# An antibody Fv against a charged face of a peptidoglycan-binding-like domain

This site poses a problem of mixed chemistry. Arginines and lysines sit beside acidic residues, with phenylalanine, leucine and methionine side chains among them, so a binder has to cover nonpolar surface while accommodating the charges around it. The target is a peptidoglycan binding-like domain-containing protein from an unclassified Picosynechococcus, and the sequence may be just one domain of it.

Target sequence: MAPSTTLQYIEGDLMRGQSVRTLQARLNDFRLLDKPIQVDGVFGRETKLAVMSFQEKRGLKMDGIVGTETTKALSR

Starting Fv: VH: EVQLQQSGPELVKPGASVKISCKASGYTFTSYDINWMKQSPEKSLEWIGEIDPEDGDTTDNQKFKAKATLTVDKSSSTAYMQLKSLTSEDSAVYYCARETLQYWGQGTSVTVSS VL: DIVLTQSPASLAVSLGQRATISCRASESVSGEFRTSLQWYQQKPGQPPKVLIYAASNLESGVPARFSGSGSGTDFSLNIHPVEEDDIAMYFCQQNLQTPLTFGGGTKLEIK

In silico complex, binder last:
Amino acid sequence: MAPSTTLQYIEGDLMRGQSVRTLQARLNDFRLLDKPIQVDGVFGRETKLAVMSFQEKRGLKMDGIVGTETTKALSR
Amino acid sequence: EVQLQQSGPELVKPGASVKISCKASGYTFTSYDINWMKQSPEKSLEWIGEIDPEDGDTTDNQKFKAKATLTVDKSSSTAYMQLKSLTSEDSAVYYCARETLQYWGQGTSVTVSS
Amino acid sequence: DIVLTQSPASLAVSLGQRATISCRASESVSGEFRTSLQWYQQKPGQPPKVLIYAASNLESGVPARFSGSGSGTDFSLNIHPVEEDDIAMYFCQQNLQTPLTFGGGTKLEIK
């Protein structure tokens, strides 16, 4: 069964797990915010902001959602 | 460990072309753009452009657009910069660096002399 | 193009004292998500080495005697206490917009 690849901020029910931890570490390589985000495996508001910053950098839709296009840009 | 290894120094005549290589290791080559910089003898650094190694798309400094051509070879994890129609003003050290300029190659000295 | 103007062009500082290098941008380098200003050290025959990113964040492995401050258009690199190993050129750099640009450099010497 294929796992979901969509990661996003869900207020009140934060997404968690190793895929979020991997994303967070990856985002920090790009120096996307004034401070590195916490690599805690919890998709919080800071992770959303870092995703939006990355999307701007890559000319993608700045929605803070790690869907197909953002995953391809991060994973290449 | 992330490394960018550039090709060796070049001594060339005016009007010639040179192609500088930048071989990447220690990370997934296609995940980060490669930037190129010129450092003249007066120690000023100038950004030449960047290339997306996945599709070869470039963003070029207009000042260098007629001078420099950026390419990549994904199979060898190598970025290239070709400088053409060389003059003495092109004598400099040229660097490649990975986005966001944390990791730099060792530099390639280009000397243009008659 | 965003022009970065460094001052002074050179300075000589006694060991153990404080060195302060200024970088002024012709327009704000504070973007929506971060301040896009970095500081680099370069020794002869070597590539630049990043010291500070996003105006004030110390890069991993860089001694704590280096610090950065500022926002908008006015930035400073501070070195305290100055050590002999700090003899080098120092550059600011912005990546808010293309072309990426560098300051003209500041030469630090020990007197």
């Amino acid at each position: 069964m294929a796992p979901s690849t969509t990661l996003q901020y869900i207020e009140g029910d934060l997404m968690r797990g190793q895929s979020v931890r991997t994303l967070q570490a990856r985002l920090n390589d790009f120096r996307l915010l004034d401070k590195p985000i916490q690599v805690d495996g919890v998709f919080g508001r800071e992770t959303k902001l870092a995703v939006m910053s990355f999307q701007e950098k890559r000319g993608l839709k700045m929605d803070g959602i790690v869907g197909t296009e953002t995953t391809k840009a991060l994973s290449r | 460990e992330v490394q960018l290894q550039q090709s060796g120094p070049e001594l060339v005549k005016p009007g010639a072309s040179v192609k500088i290589s930048c071989k990447a290791s220690g990370y997934t080559f296609t995940s980060y753009d490669i930037n190129w910089m010129k450092q003249s003898p007066e120690k000023s650094l100038e950004w030449i452009g960047e290339i997306d190694p996945e599709d070869g798309d470039t963003t070029d400094n207009q000042k260098f657009k007629a001078k420099a051509t950026l390419t990549v070879d994904k199979s060898s994890s190598t970025a290239y910069m070709q400088l053409k129609s060389l003059t003495s003003e092109d004598s400099a050290v040229y660097y490649c660096a990975r986005e966001t300029l944390q990791y730099w190659g060792q530099g390639t000295s280009v000397t243009v002399s008659s | 193009d965003i022009v970065l103007t460094q001052s002074p062009a050179s300075l000589a500082v006694s060991l153990g004292q404080r060195a302060t290098i200024s970088c002024r941008a012709s327009e704000s380098v504070s973007g929506e998500f971060r301040t896009s200003l970095q500081w680099y050290q370069q020794k002869p025959g070597q590539p630049p080495k990043v010291l500070i990113y996003a105006a004030s964040n110390l890069e991993s492995g860089v001694p704590a005697r280096f610090s950065g401050s500022g926002s908008g258009t006015d930035f400073s690199l501070n070195i305290h206490p100055v050590e002999e190993d700090d003899i080098a050129m120092y550059f600011c750099q912005q990546n808010l917009q293309t072309p990426l640009t560098f300051g003209g450099g500041t030469k630090l010497e020990i007197k």

All structures and binding effects here come from computation and would need testing in the laboratory. Numbering runs sequentially along each chain, without an antibody numbering scheme. Each variant is made from the running best and compared with it.

## CDR-L1 and CDR-H1 on the target's helices and loop

The first variant reverses a charge with light-chain R34->E. The arginine hydrogen-bonds to the backbone of target R31 and lies along target L32, L33 and D34. The substitution is predicted to impair binding, and the complex cannot be placed reliably. Glutamate cannot donate that hydrogen bond and may bring negative charge near target D34, either of which could explain the loss.

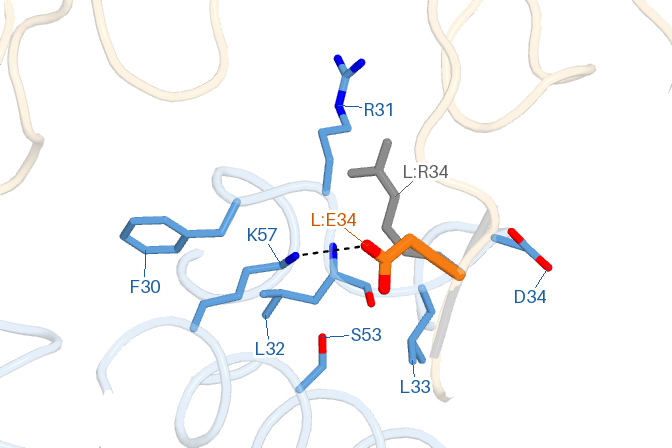
Light-chain R34->E near target R31, L32, L33 and D34, with the old side chain gray, the new one orange and target residues blue. Only one of the repeated predictions is pictured each time, with dashes for its possible hydrogen bonds; a bond that most other predictions lack is treated as absent in the text.

Heavy-chain Y32->Q replaces a tyrosine that hydrogen-bonds to target R26 and D29 and rests against target D29 and F30. It is predicted to be neutral, so the starting design stays. Glutamine keeps only the F30 contact and heavy-chain S31 loses its bond to target R26, while heavy-chain T100 reaches target R31. The lost hydrogen bonds apparently contribute little.

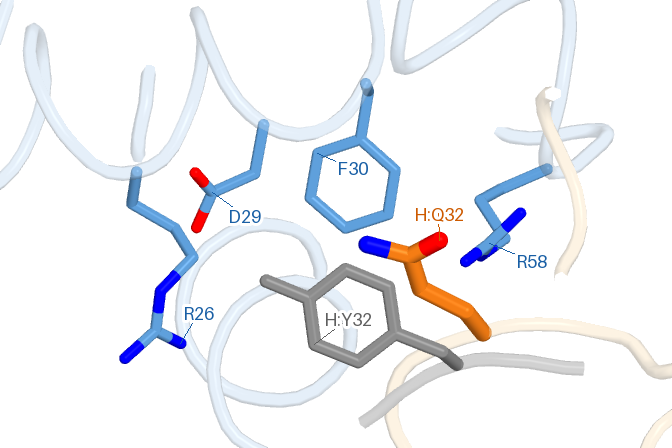
Heavy-chain Y32->Q beside target R26, D29 and F30.

Light-chain F33->A removes a ring that spans target L33, M52, S53, E56 and M62. This is predicted to be harmless, though it offers no gain and is not kept. Alanine still touches target M52 and S53, and its backbone hydrogen-bonds to target S53 and E56. Elsewhere some contacts go, but heavy-chain R98 forms a salt bridge with target D29. The new polar contacts may compensate for the missing ring.

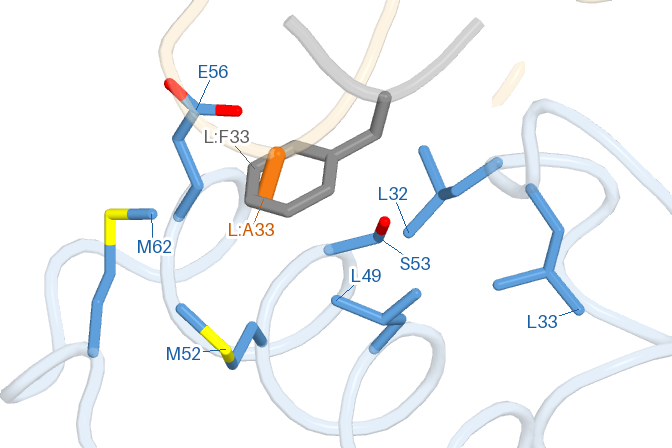
Light-chain F33->A against target L33, M52, S53, E56 and M62.

## The acids facing target R31, K57 and R58

Light-chain E59->W puts tryptophan in place of a CDR-L2 glutamate that forms a salt bridge with target R31. The variant is a far poorer predicted binder, with no dependable binding geometry. Lost charge pairing and added bulk are both plausible causes.

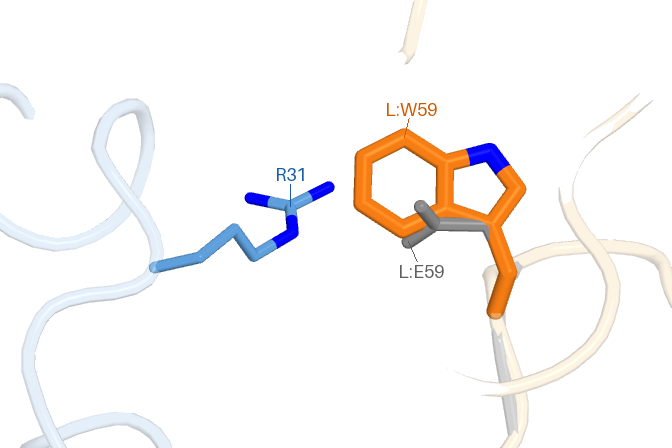
Light-chain E59->W near target R31, with the variant superimposed on the earlier pose.

The next variant combines light-chain E59->W with heavy-chain E99->P. Besides the bridge to target R31, this removes a CDR-H3 glutamate that pairs with target K57 and R58 and lies against target F30 and K57. The combination is predicted to be strongly deleterious, and its placement is again uncertain. Proline has no charge and restricts the backbone, but the tryptophan alone already gives a large loss, so the proline's share is unknown.

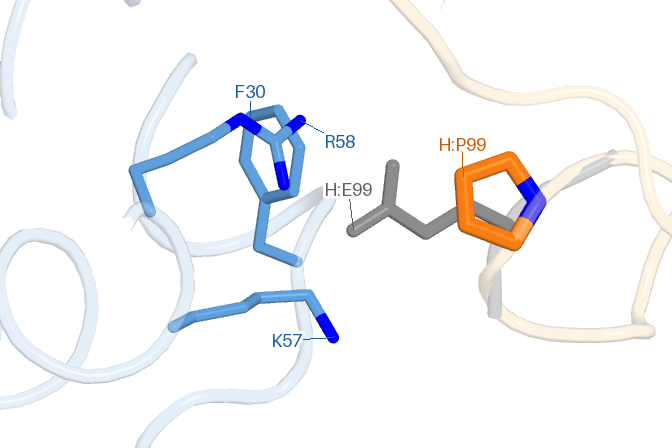
Heavy-chain E99->P near target F30, K57 and R58, with the variant superimposed on the earlier pose.

Light-chain E59->D shortens the partner of target R31 by one methylene. By the score it is level with the starting design, which remains the running best. Aspartate preserves the salt bridge while several heavy-chain contacts rearrange. Set beside the tryptophan result, this suggests that the position suits an acid of either length.

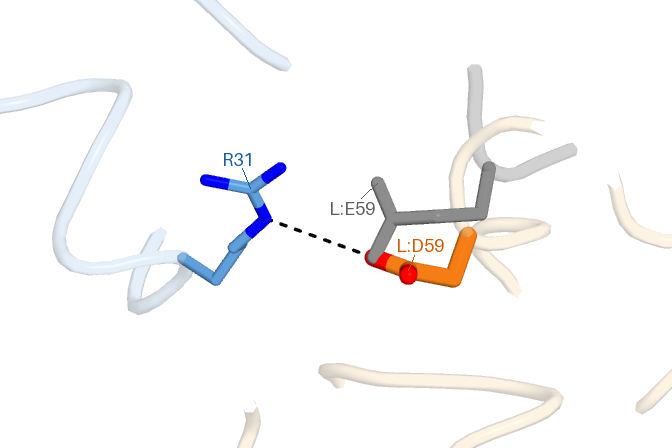
Light-chain E59->D opposite target R31.

## The heavy chain around target R26 and R76

Heavy-chain T30->R and Y32->G come together. The threonine only grazes target R76, while the tyrosine contacts target R26, D29 and F30. The pair is predicted to be neutral and is not carried forward. The arginine brushes target R26, S75 and R76, glycine makes no lasting contact, and the bond from heavy-chain S31 to target R26 disappears. Opposing effects could cancel, but as with glutamine, the tyrosine looks dispensable.

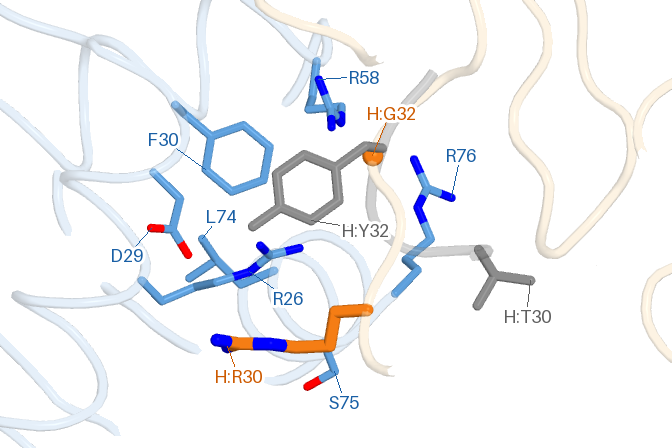
Heavy-chain Y32->G and T30->R near target R26, D29, F30, S75 and R76.

In CDR-H2, heavy-chain E54->S changes a glutamate that lies against target R76 without forming a salt bridge. The substitution is predicted to improve binding greatly, and this variant becomes the running best. Serine still touches target R76, and heavy-chain D52 now nestles against that arginine as well as pairing with its charge. The smaller neighbour probably lets the pair fit more closely, and it may also relieve crowding between acids, including the free carboxylate where the modelled target chain ends.

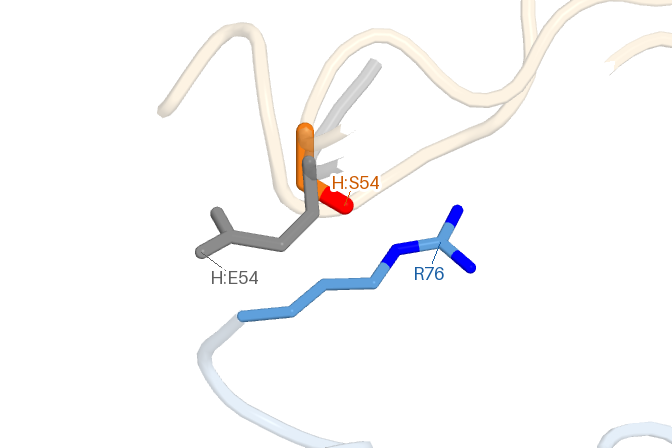
Heavy-chain E54->S beside target R76.

Heavy-chain D52->S makes a similar change to the aspartate that both touches target R76 and forms a salt bridge with it. The result is a poorer predicted binder. Serine has no consistent target contact, and heavy-chain T30 loses a backbone hydrogen bond to target R76. The likely distinction between the two acids is that the one at position 52 actually pairs with the arginine and helps hold it in place.

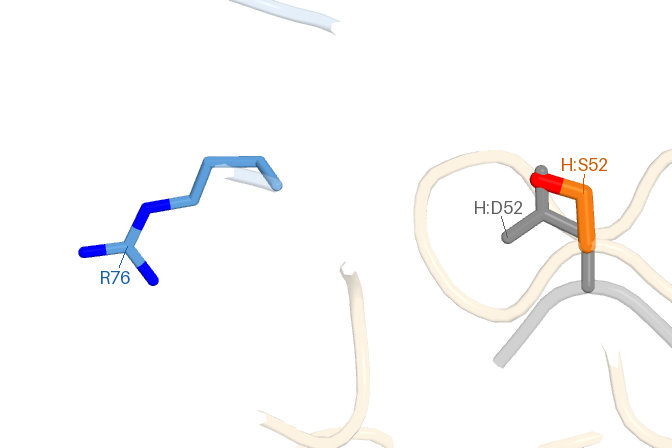
Heavy-chain D52->S beside target R76.

## CDR-L1 across target L33, D34 and M52

Light-chain F33->L exchanges the ring covering target L33, M52, S53, E56 and M62 for a branched aliphatic side chain. It is far inferior by the score. Leucine touches only target M52 and S53, and light-chain R34 loses contact with target D34. Size alone cannot explain this, since alanine is tolerated in the starting design. Leucine may give up the ring's coverage without permitting alanine's backbone hydrogen bonds, although the two are tested in different backgrounds.

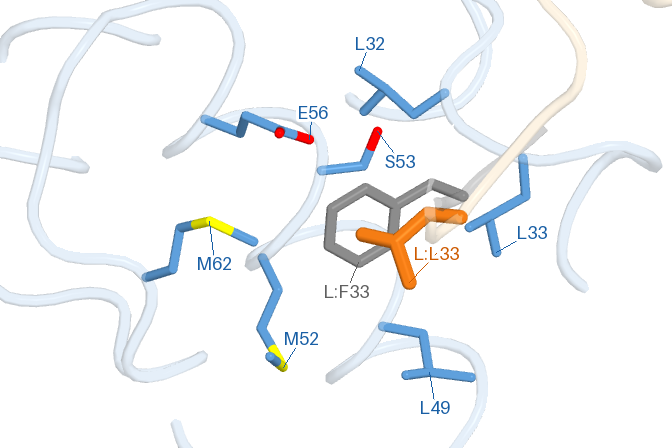
Light-chain F33->L against target L33, M52, S53, E56 and M62.

Light-chain T35->Y enlarges a residue whose backbone hydrogen-bonds to target D34. This is predicted to be very harmful, and no trustworthy pose emerges. Tyrosine could in principle make the same backbone bond, so the contacts do not explain the result. The ring may crowd the interface or reshape the loop.

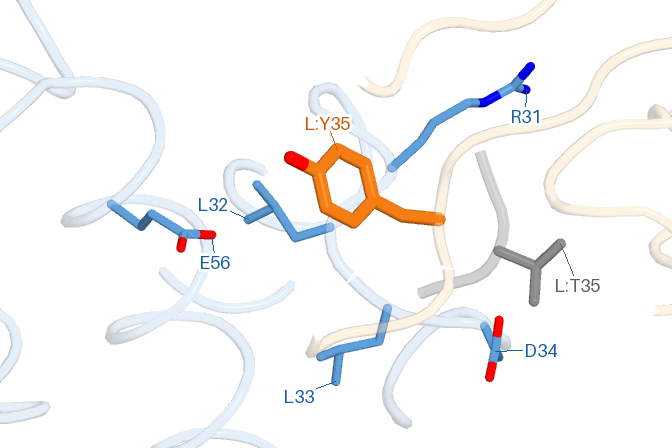
Light-chain T35->Y near target L33 and D34, with the variant superimposed on the earlier pose.

Light-chain R34->L puts a purely nonpolar side chain where arginine runs along target L32, L33 and D34. It is predicted to impair binding severely, leaving the Fv without a well-defined position. Hydrophobicity seems insufficient even beside two target leucines. Like glutamate, leucine lacks arginine's reach, positive charge and side-chain hydrogen-bond donors.

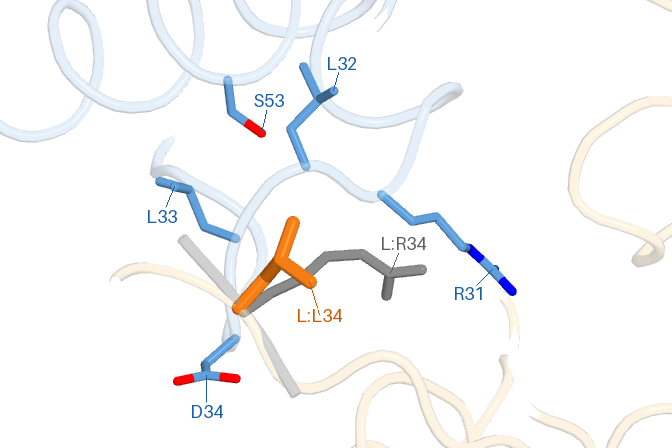
Light-chain R34->L near target L32, L33 and D34, with the variant superimposed on the earlier pose.

## Polar contacts on both sides of the interface

One variant changes both chains, with heavy-chain S31->N and light-chain E32->L. The serine hydrogen-bonds to target R26, and the glutamate sits close to the like charge of target E56. Together they are predicted to be beneficial, and both enter the running best. Asparagine bonds to the backbone of target R76, leucine lightly touches target E56 and M62, and heavy-chain Y32 gives up its bond to target R26. A firmer hold on R76 and relief of charge repulsion are both reasonable explanations, but neither substitution is tested alone.

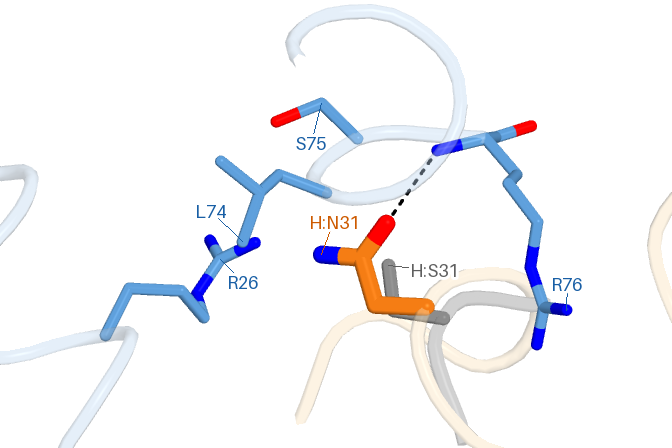
Heavy-chain S31->N near target R26, S75 and R76.

Light-chain N57->T alters a CDR-L2 asparagine that hydrogen-bonds to target K35 and to the backbone of target D34. It is predicted to be helpful and is carried forward. Threonine keeps the D34 bond and drops the one to K35, while heavy-chain Q102 comes into contact with target R31. A bond to a flexible lysine may be worth little, and the compact threonine may let the surfaces settle closer together.

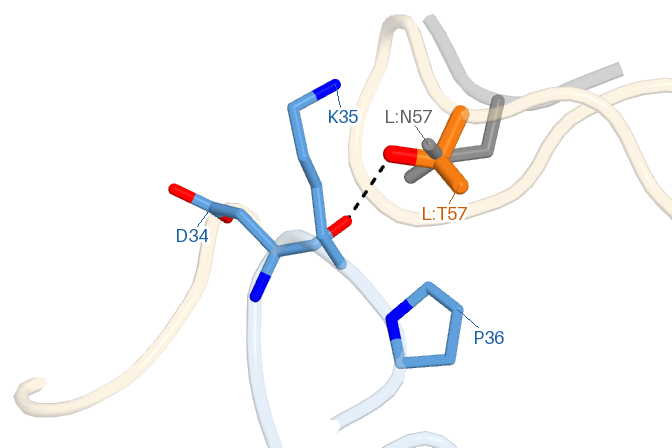
Light-chain N57->T beside target D34, K35 and P36.

Light-chain Y53->Q changes a framework tyrosine that leans against target R31. The effect is predicted to be neutral, so the tyrosine stays. Glutamine maintains that contact and adds a hydrogen bond to the backbone of target D34, which perhaps offsets the loss of the aromatic surface.

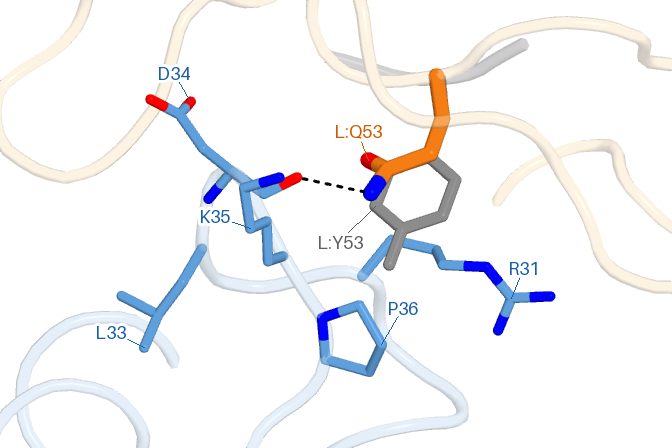
Light-chain Y53->Q near target R31 and D34.

Light-chain R34->E now returns in the current background, where the arginine bonds to the backbone of target R31 and contacts target L32, L33 and D34. The variant is far inferior by the score. Glutamate keeps only the L33 contact and forms a salt bridge with target K57, while heavy-chain E99 loses that lysine and pairs with target R76. The new bridges thus seem to come at the expense of the established arrangement, and once again an acid fails to replace the arginine's hold on the target loop.

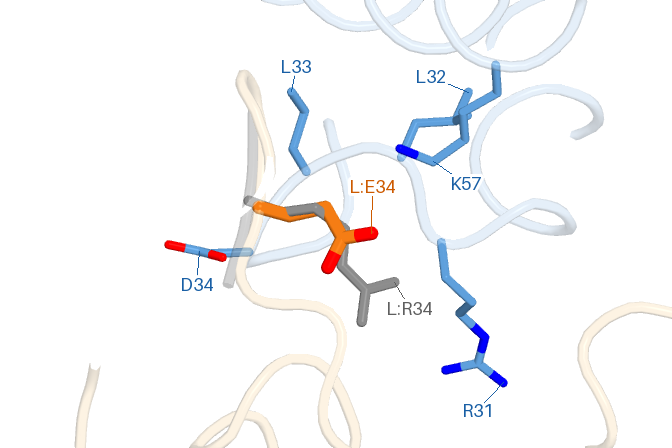
Light-chain R34->E among target R31, L32, L33, D34 and K57.

## The complete interface

The best design overall carries heavy-chain S31->N and E54->S with light-chain E32->L and N57->T. It is a far better predicted binder than the start, and its interface is modelled with confidence.

Final Fv: VH: EVQLQQSGPELVKPGASVKISCKASGYTFTNYDINWMKQSPEKSLEWIGEIDPSDGDTTDNQKFKAKATLTVDKSSSTAYMQLKSLTSEDSAVYYCARETLQYWGQGTSVTVSS VL: DIVLTQSPASLAVSLGQRATISCRASESVSGLFRTSLQWYQQKPGQPPKVLIYAASTLESGVPARFSGSGSGTDFSLNIHPVEEDDIAMYFCQQNLQTPLTFGGGTKLEIK

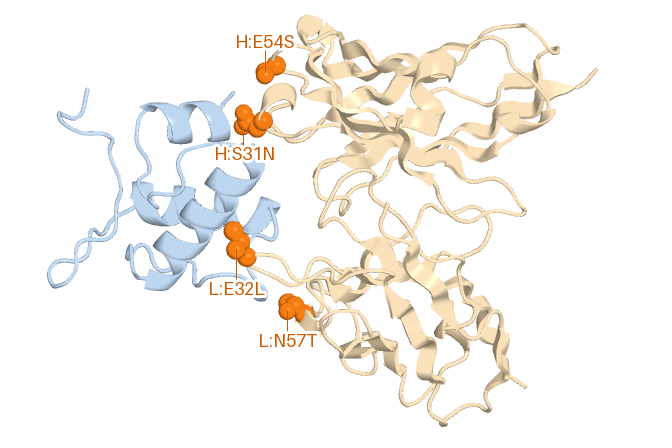
The final complex, with the target pale blue, the binder pale orange and side chains that differ from the start as orange spheres.

The predictions favor acids placed where they can pair directly with the target's basic residues. That means aspartate at heavy-chain 52 for target R76, with a small neutral serine beside it at 54, and either acid at light-chain 59 for target R31. Heavy-chain D33 also pairs with target R76, and heavy-chain E99 with target K57 and R58, though neither is tested alone.

Along the target loop from R31 to D34, they favor arginine at light-chain 34 and threonines at light-chain 35 and 57. Phenylalanine at light-chain 33 covers the patch around target M52, where alanine is tolerated in the starting design. Heavy-chain N31 and light-chain L32 are favored as a pair, while heavy-chain 32 and light-chain 53 appear permissive.

The choices predicted to weaken binding are glutamate or leucine at light-chain 34, leucine at light-chain 33, the bulky aromatics tried at light-chain 35 and 59, and loss of the acid at heavy-chain 52. On this face, the predictions reward a charge that fits its partner and give little reason simply to add more acids.